# Mutating a minibinder against a hemerythrin-like protein

The starting design was a 73-residue helical minibinder, modelled against a hemerythrin-like domain-containing protein from Alphaproteobacteria.

Target: MIIRTLRAQHRVLLDRASELAGLAGRVRVQDDALEADHIIGGMNALLVRHLQIEDEWLYPTLMKASEENLRTFATDSFEEMGGVLGAWQAYRREWSAETIHAHPERFARATRGIVEALALRVEREEDHLYPAMDSLMATQTEPDRTSAVA

Starting design: MAVVVTASLLSRVEDLAESGEASPEIVRAARAVRRLRREIPRSLRRPGGSSRGVRRAYRELERYKRELRRLLR

The two are predicted to dock like this:
Amino acid sequence: MIIRTLRAQHRVLLDRASELAGLAGRVRVQDDALEADHIIGGMNALLVRHLQIEDEWLYPTLMKASEENLRTFATDSFEEMGGVLGAWQAYRREWSAETIHAHPERFARATRGIVEALALRVEREEDHLYPAMDSLMATQTEPDRTSAVA
Amino acid sequence: MAVVVTASLLSRVEDLAESGEASPEIVRAARAVRRLRREIPRSLRRPGGSSRGVRRAYRELERYKRELRRLLR
Repeated sequence: MIIRTLRAQHRVLLDRASELAGLAGRVRVQDDALEADHIIGGMNALLVRHLQIEDEWLYPTLMKASEENLRTFATDSFEEMGGVLGAWQAYRREWSAETIHAHPERFARATRGIVEALALRVEREEDHLYPAMDSLMATQTEPDRTSAVA
Repeated sequence: MAVVVTASLLSRVEDLAESGEASPEIVRAARAVRRLRREIPRSLRRPGGSSRGVRRAYRELERYKRELRRLLR
């Protein structure tokens, strides 16, 4: 259930990120910058909550798994991608409607960077970490002998 | 959606294969991606397995994903 919710949130976040990236490439007038600022603000609550659930529950759970491969992979993943929340917060602090309008080419470049970082995190989570979490939870209830697990 | 997710890449390959438009190179890369995506979660749960082997498998998967994205542009 939780993983299904996180996957659904990925769909919303990637859709909004795609919309933002498209707009960032064509910012020309103040209204474009205001629209970009509105999209960034609208993404923030969902993205922050989503990443907090992962950072506080998903990754710590996987990093304590009994399987060394899973612990190591989750630890490496968190070291590589755990900075996305901080990067988003820094991006949001730098890019107001005023700064977007003043520096549209810098904004486009920064937006491509943060959207790519998000997309790569989503991909590793959906391909490997979410299935591993599902398997971990399922394995705790599955017997491998006729004499039931203690 | 403008952001590319691996699941949508594989769906595009299946569409091309059904129309006879998937090159041998695309088919080979997609097979490698499907196999590694399936195998890595199992390896992550295997007691006593080598973390270096899993890291290598993941790097290989990412290389094939990049190749597939390039071929499908």

The binder lay across a mostly helical surface. Near its N-terminus, V3 packed on target A119 and T6 hydrogen-bonded to target E123. Its second helix ran from target D127 and H128 to N69, L70 and F73, while its third helix paired R55 with target D76 and R69 with target E123.

All structures and binding changes here were computed, not measured, and reflect how a structure prediction model judged each interface.

## V5S/T6R/R55V

V5S/T6R/R55V was predicted to bind worse than the start, and the model could not place it reliably. Binder V5 had made no steady contact, but the other mutations replaced T6, hydrogen-bonded to target E123, and R55, salt-bridged to target D76. Either loss could have mattered.

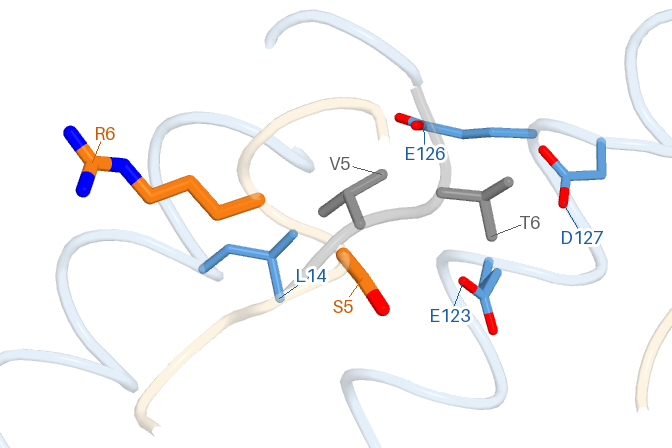
T6R and V5S laid onto the earlier pose near target L14, E123, E126 and D127, with old side chains gray, new ones orange and target residues blue. Only one of the repeated predictions is pictured each time, with dashes for its possible hydrogen bonds; the text follows the consensus of the predictions, so the two can differ.

## V5T

Predicted affinity increased with V5T, which became the working design. Threonine kept valine's branched shape in the binder's N-terminal loop and just reached target E123. A hydroxyl may suit this acidic neighborhood better than a methyl, though so faint a contact explained little.

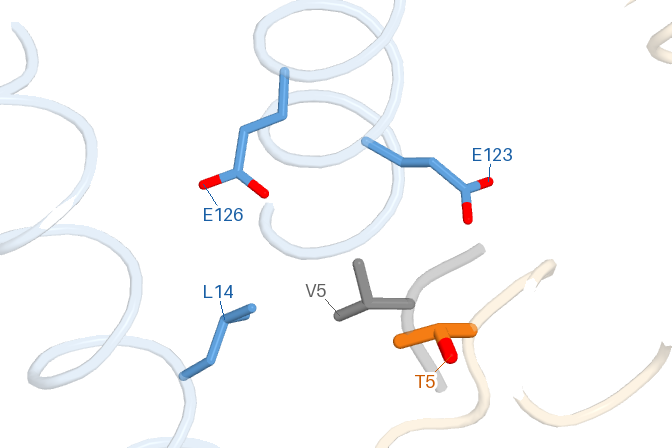
V5T near target L14, E123 and E126.

## T6L/P41Y/L44R

T6L/P41Y/L44R was a far poorer predicted binder, with no dependable pose. Leucine could not supply T6's side-chain hydrogen bond to target E123, tyrosine added bulk where P41 had met target H128, and arginine put a charge where L44 had packed on target F73. Their effects could not be separated.

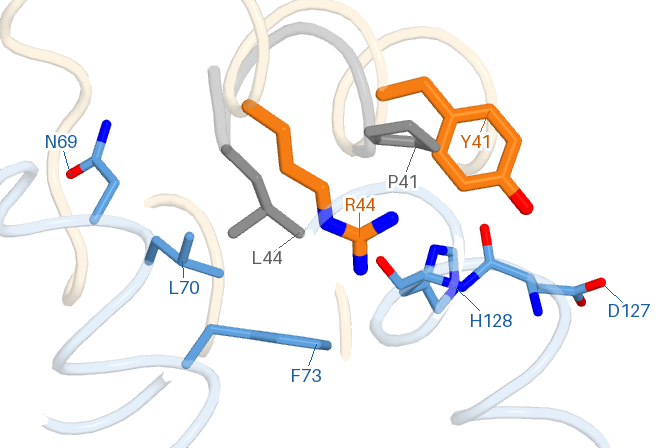
L44R and P41Y laid onto the earlier pose near target N69, L70, F73, D127 and H128.

## M1D/T5R/T6N

With M1D/T5R/T6N, predicted affinity decreased sharply and the pose became uncertain. Binder M1 had packed on target R112, while T5 and T6 had faced target E123. The new charges looked complementary on paper, but apparently did not make up for the residues replaced.

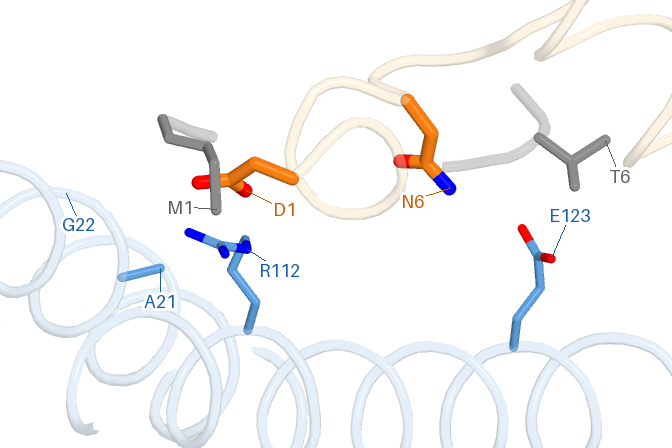
M1D and T6N laid onto the earlier pose near target A21, G22, R112 and E123.

## S43P

S43P was predicted to be strongly deleterious, leaving no convincing complex. The backbone of binder S43, in the second helix, had hydrogen-bonded to target N69. Proline lacks an amide hydrogen and restricts the backbone, so it may have distorted this stretch.

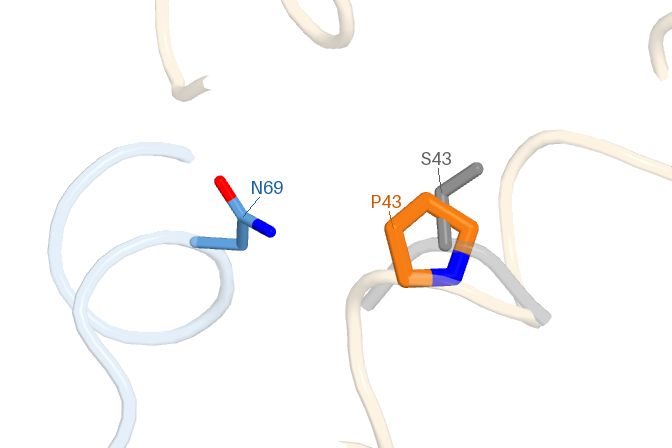
S43P beside target N69.

## T6K/R55T/Y58F

By the model, T6K/R55T/Y58F was much less likely to bind, and its placement was unreliable. It removed the T6 hydroxyl facing target E123, the R55 charge paired with target D76, and the Y58 hydroxyl near target R124. No single loss could be blamed from this variant.

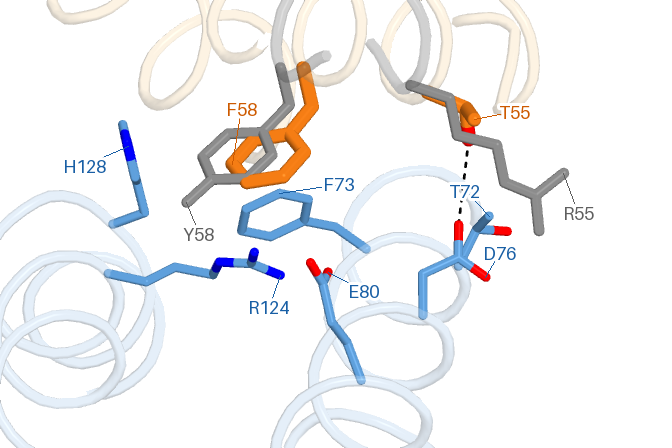
Y58F and R55T near target T72, F73, D76, E80, R124 and H128.

## P41N

P41N was predicted to bind far better and became the working design. Proline had only packed on target H128, whereas asparagine hydrogen-bonded to H128 and to the backbone of target D127. Binder V3 also gained target L14, and T6 gained packing and a hydrogen bond with D127. The new polar contacts, the removal of a proline from the second helix, or both may have seated the binder better.

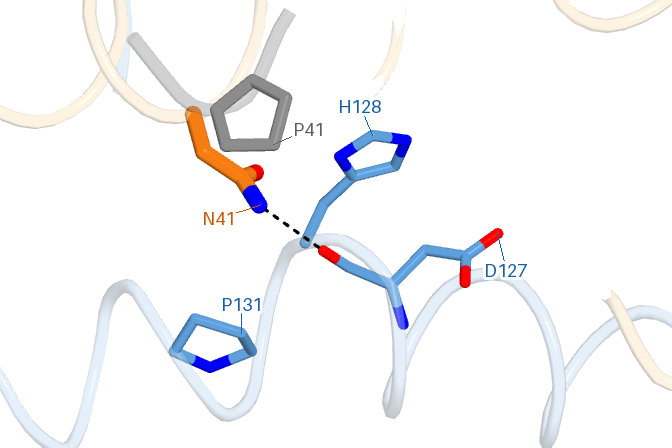
P41N near target D127, H128 and P131.

## R55K

R55K was predicted to be neutral and was not kept. Lysine in the binder's third helix preserved the salt bridge to target D76, suggesting that either positive side chain would serve.

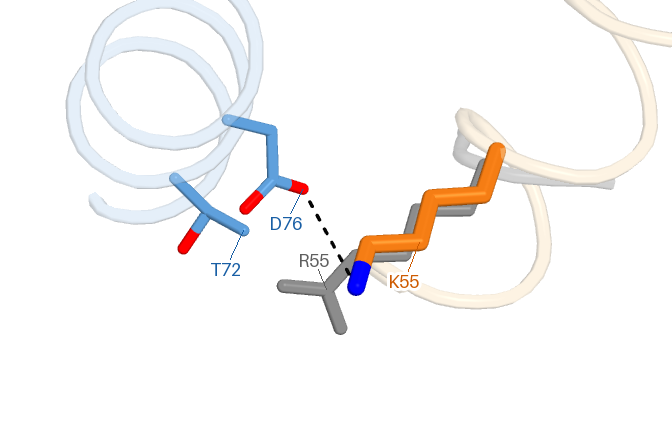
R55K near target T72 and D76.

## G48W

Predicted affinity was essentially unchanged by G48W, which was set aside. Binder G48, in a loop, had made a backbone hydrogen bond to target N69. Tryptophan only grazed that residue and seemingly found nothing to pack into.

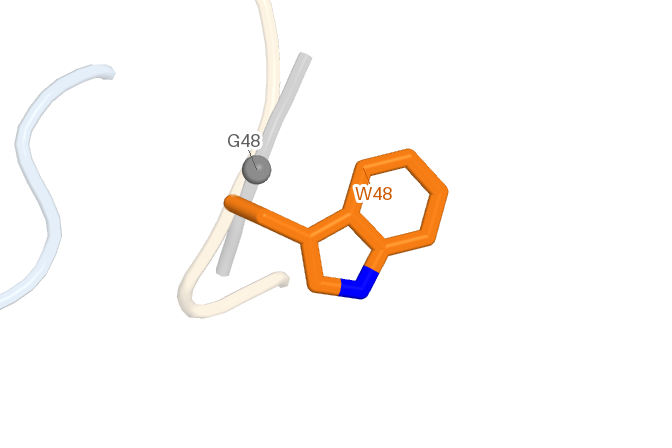
G48W, with no target residue close enough to be drawn.

## R37L/G49A/Y58M

R37L/G49A/Y58M was a better predicted binder and replaced the working design. Binder L37 still packed on target D127, without arginine's salt bridge or H128 contact. The backbone of A49 hydrogen-bonded to target N69, while G48 and S51 lost their bonds to it. M58 kept target F73 but gave up R124 and H128.

Elsewhere, binder R45 gained a salt bridge to target E67 and a hydrogen bond to S135, T5 packed on target E123, and L44 left target L70. The gain could not be assigned to any one mutation.

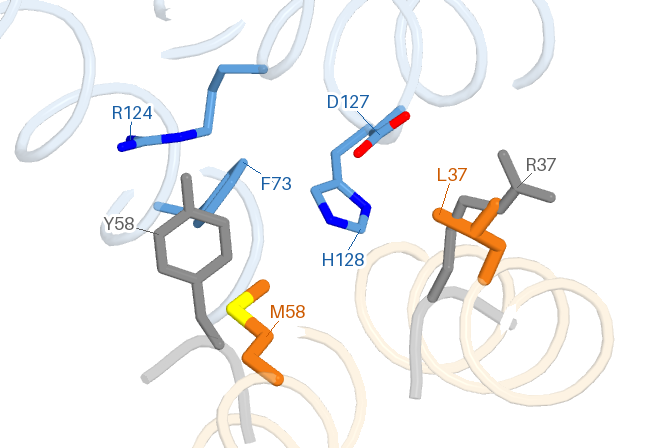
Y58M and R37L near target F73, R124, D127 and H128.

## T6K

T6K alone caused a large decrease in predicted affinity. Threonine, in the binder's first helix, had hydrogen-bonded to target E123 and D127. Lysine instead formed a salt bridge with target D15, and binder V3 and T5 lost packing on target S18 and E123, respectively. The long side chain probably could not reproduce threonine's close fit.

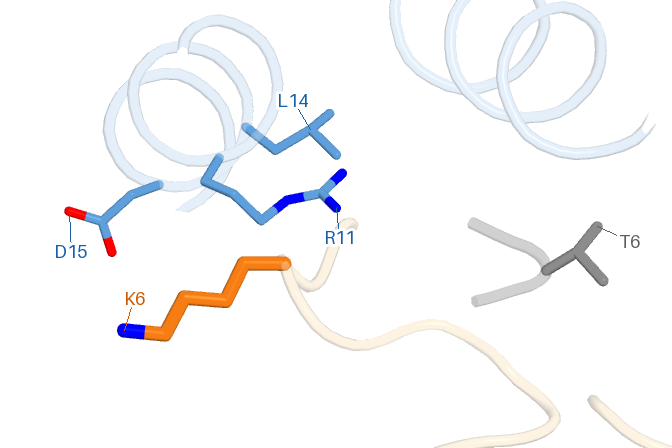
T6K near target R11, L14 and D15, with the old binder laid onto the new pose.

## R45L

R45L was predicted to bind about as well as the working design, which stayed. Arginine's salt bridge to target E67 and hydrogen bonds to S135 and T139 gave way to light contacts across the same patch. Binder L44 regained target L70, perhaps compensating. The arginine's polar network appeared dispensable.

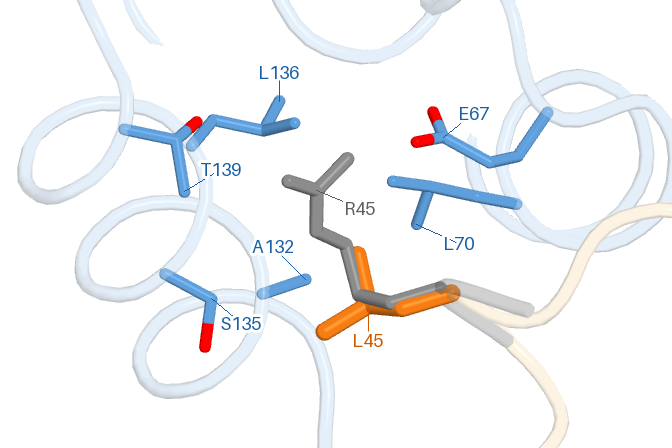
R45L near target E67, L70, A132, S135, L136 and T139.

## T6S/R45V/M58F

The combination T6S/R45V/M58F was predicted to be deleterious. Binder S6 kept a hydrogen bond to target D127 but lost those to E123. V45 packed on target A132 and S135, and F58 on target F73 and H128. Since R45L had been tolerated, position 6 was a plausible cause, though it was not isolated.

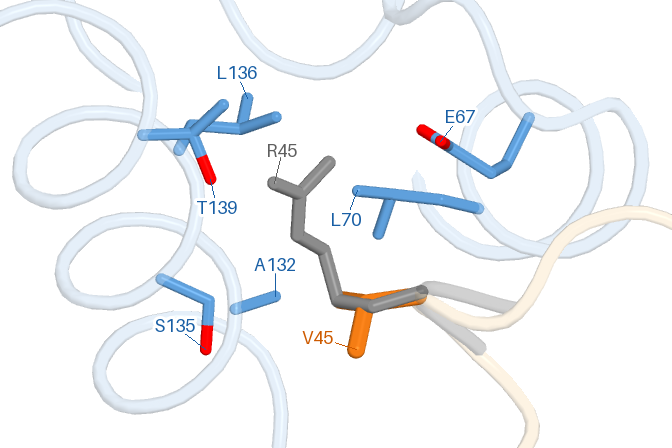
R45V near target E67, L70, A132, S135, L136 and T139.

## N41W

N41W made the design less likely to bind, by the model. Tryptophan packed on target P131 and gave up asparagine's hydrogen bonds to target D127 and H128. That packing was apparently an inadequate substitute.

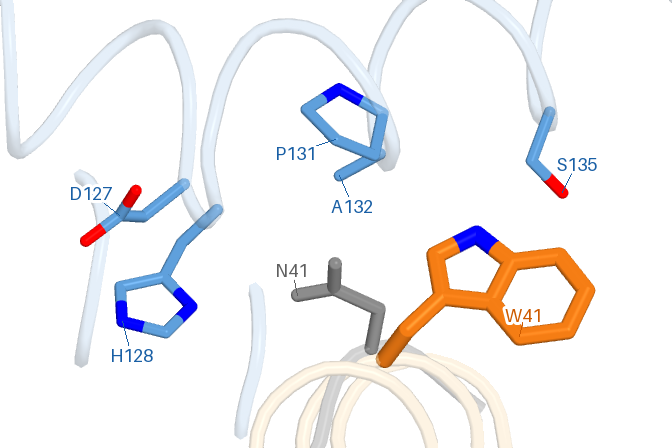
N41W near target D127, H128, P131, A132 and S135.

## A2Y/V3I/I40L

Predicted affinity decreased with A2Y/V3I/I40L. Binder Y2 found no steady partner, and L40 packed on target H128 as isoleucine had. I3 kept target L14 and S18 and reached A17 and V115, but lost A119 and the backbone hydrogen bond to S18. That shift may have contributed, although the mutations were not tested separately.

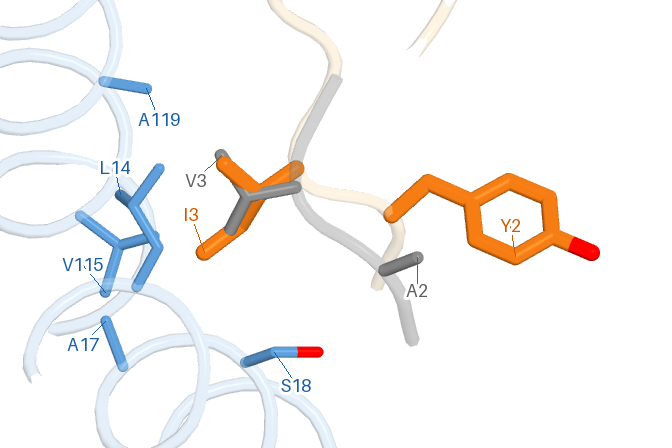
V3I and A2Y near target L14, A17, S18, V115 and A119.

## N41Y

N41Y left predicted binding about level and was not adopted. Tyrosine lost the hydrogen bonds to target D127 and H128 but packed on P131 and S135, while binder E62 came near the like-charged D127. Asparagine's bonds were therefore not essential. Tyrosine's packing may have replaced them more fully than tryptophan's did.

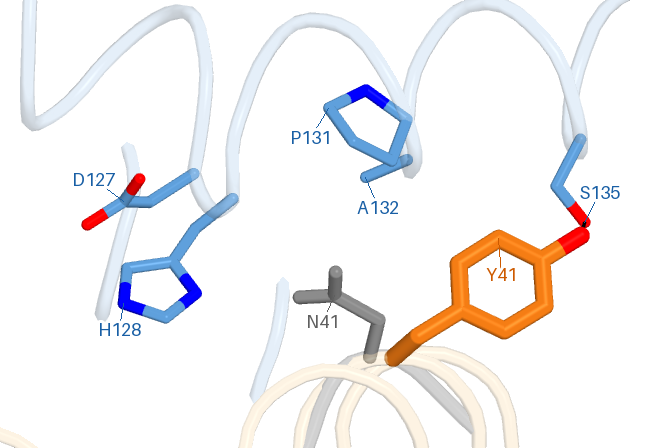
N41Y near target D127, H128, P131, A132 and S135.

## L37H

The L37H variant was predicted to bind worse. Histidine packed on target D127 as leucine had, so the local contact did not explain the result. Binder T5 and T6 lost packing on target E123 and D127, while S43 and S51 gained hydrogen bonds to target N69, suggesting a shifted pose.

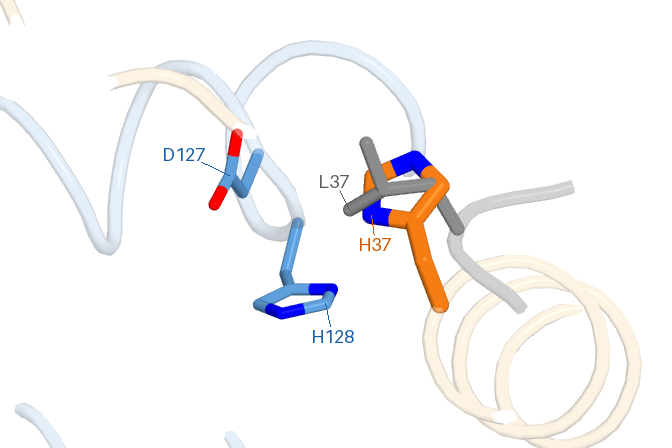
L37H near target D127 and H128.

## A2Q

A2Q made no appreciable difference to predicted affinity and was not carried forward. Both side chains only brushed target S18, consistent with a peripheral position in the binder's N-terminal loop.

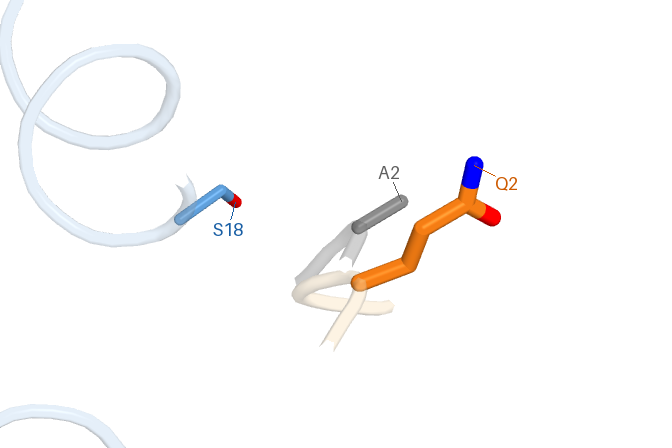
A2Q beside target S18.

## K65Y

K65Y was predicted to bind much worse. Lysine, in the binder's third helix, had formed salt bridges with target E123 and D127. Tyrosine packed on E123 and hydrogen-bonded to D127, but offered no countercharge. Binder T5's packing and T6's backbone hydrogen bond to E123 also disappeared, suggesting that the lysine had helped organize this acidic site.

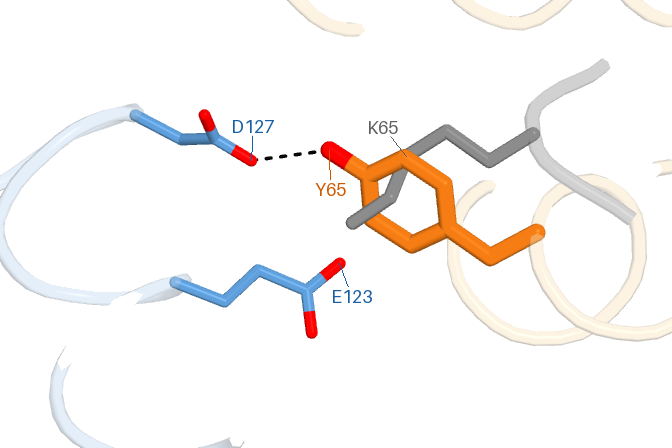
K65Y near target E123 and D127.

## What the predictions favor

The best design carried V5T, R37L, P41N, G49A and Y58M. It was predicted to bind far better than the start, with a confidently modelled interface.

Final design: MAVVTTASLLSRVEDLAESGEASPEIVRAARAVRRLLREINRSLRRPGASSRGVRRAMRELERYKRELRRLLR

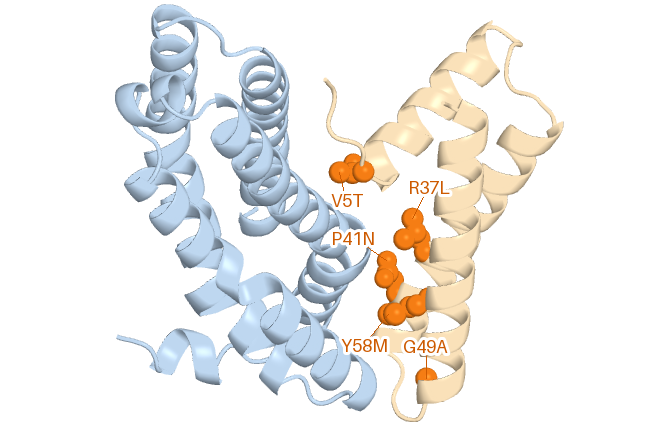
The whole final complex, with the target pale blue, the binder pale orange and side chains that differ from the start as orange spheres.

The predictions favored a binder built around target E123 and D127, with threonines at binder positions 5 and 6 for close contact and a positive side chain at 65, joined by R69. Beside this, asparagine at binder position 41 suited target D127 and H128, although tyrosine did about as well.

Nonpolar binder residues filled out the modelled interface: V3 on target L14 and A119, L37 on D127, I40 on H128, and L44 and M58 on F73. The backbone of binder A49 held target N69. Binder positions 2, 45, 48 and 55 each tolerated a substitution.

The predictions argued most clearly against replacing binder T6, since every variant that did so fared worse, and against tyrosine at 65 or proline at 43. Tryptophan at 41 and histidine at 37 were also disfavored.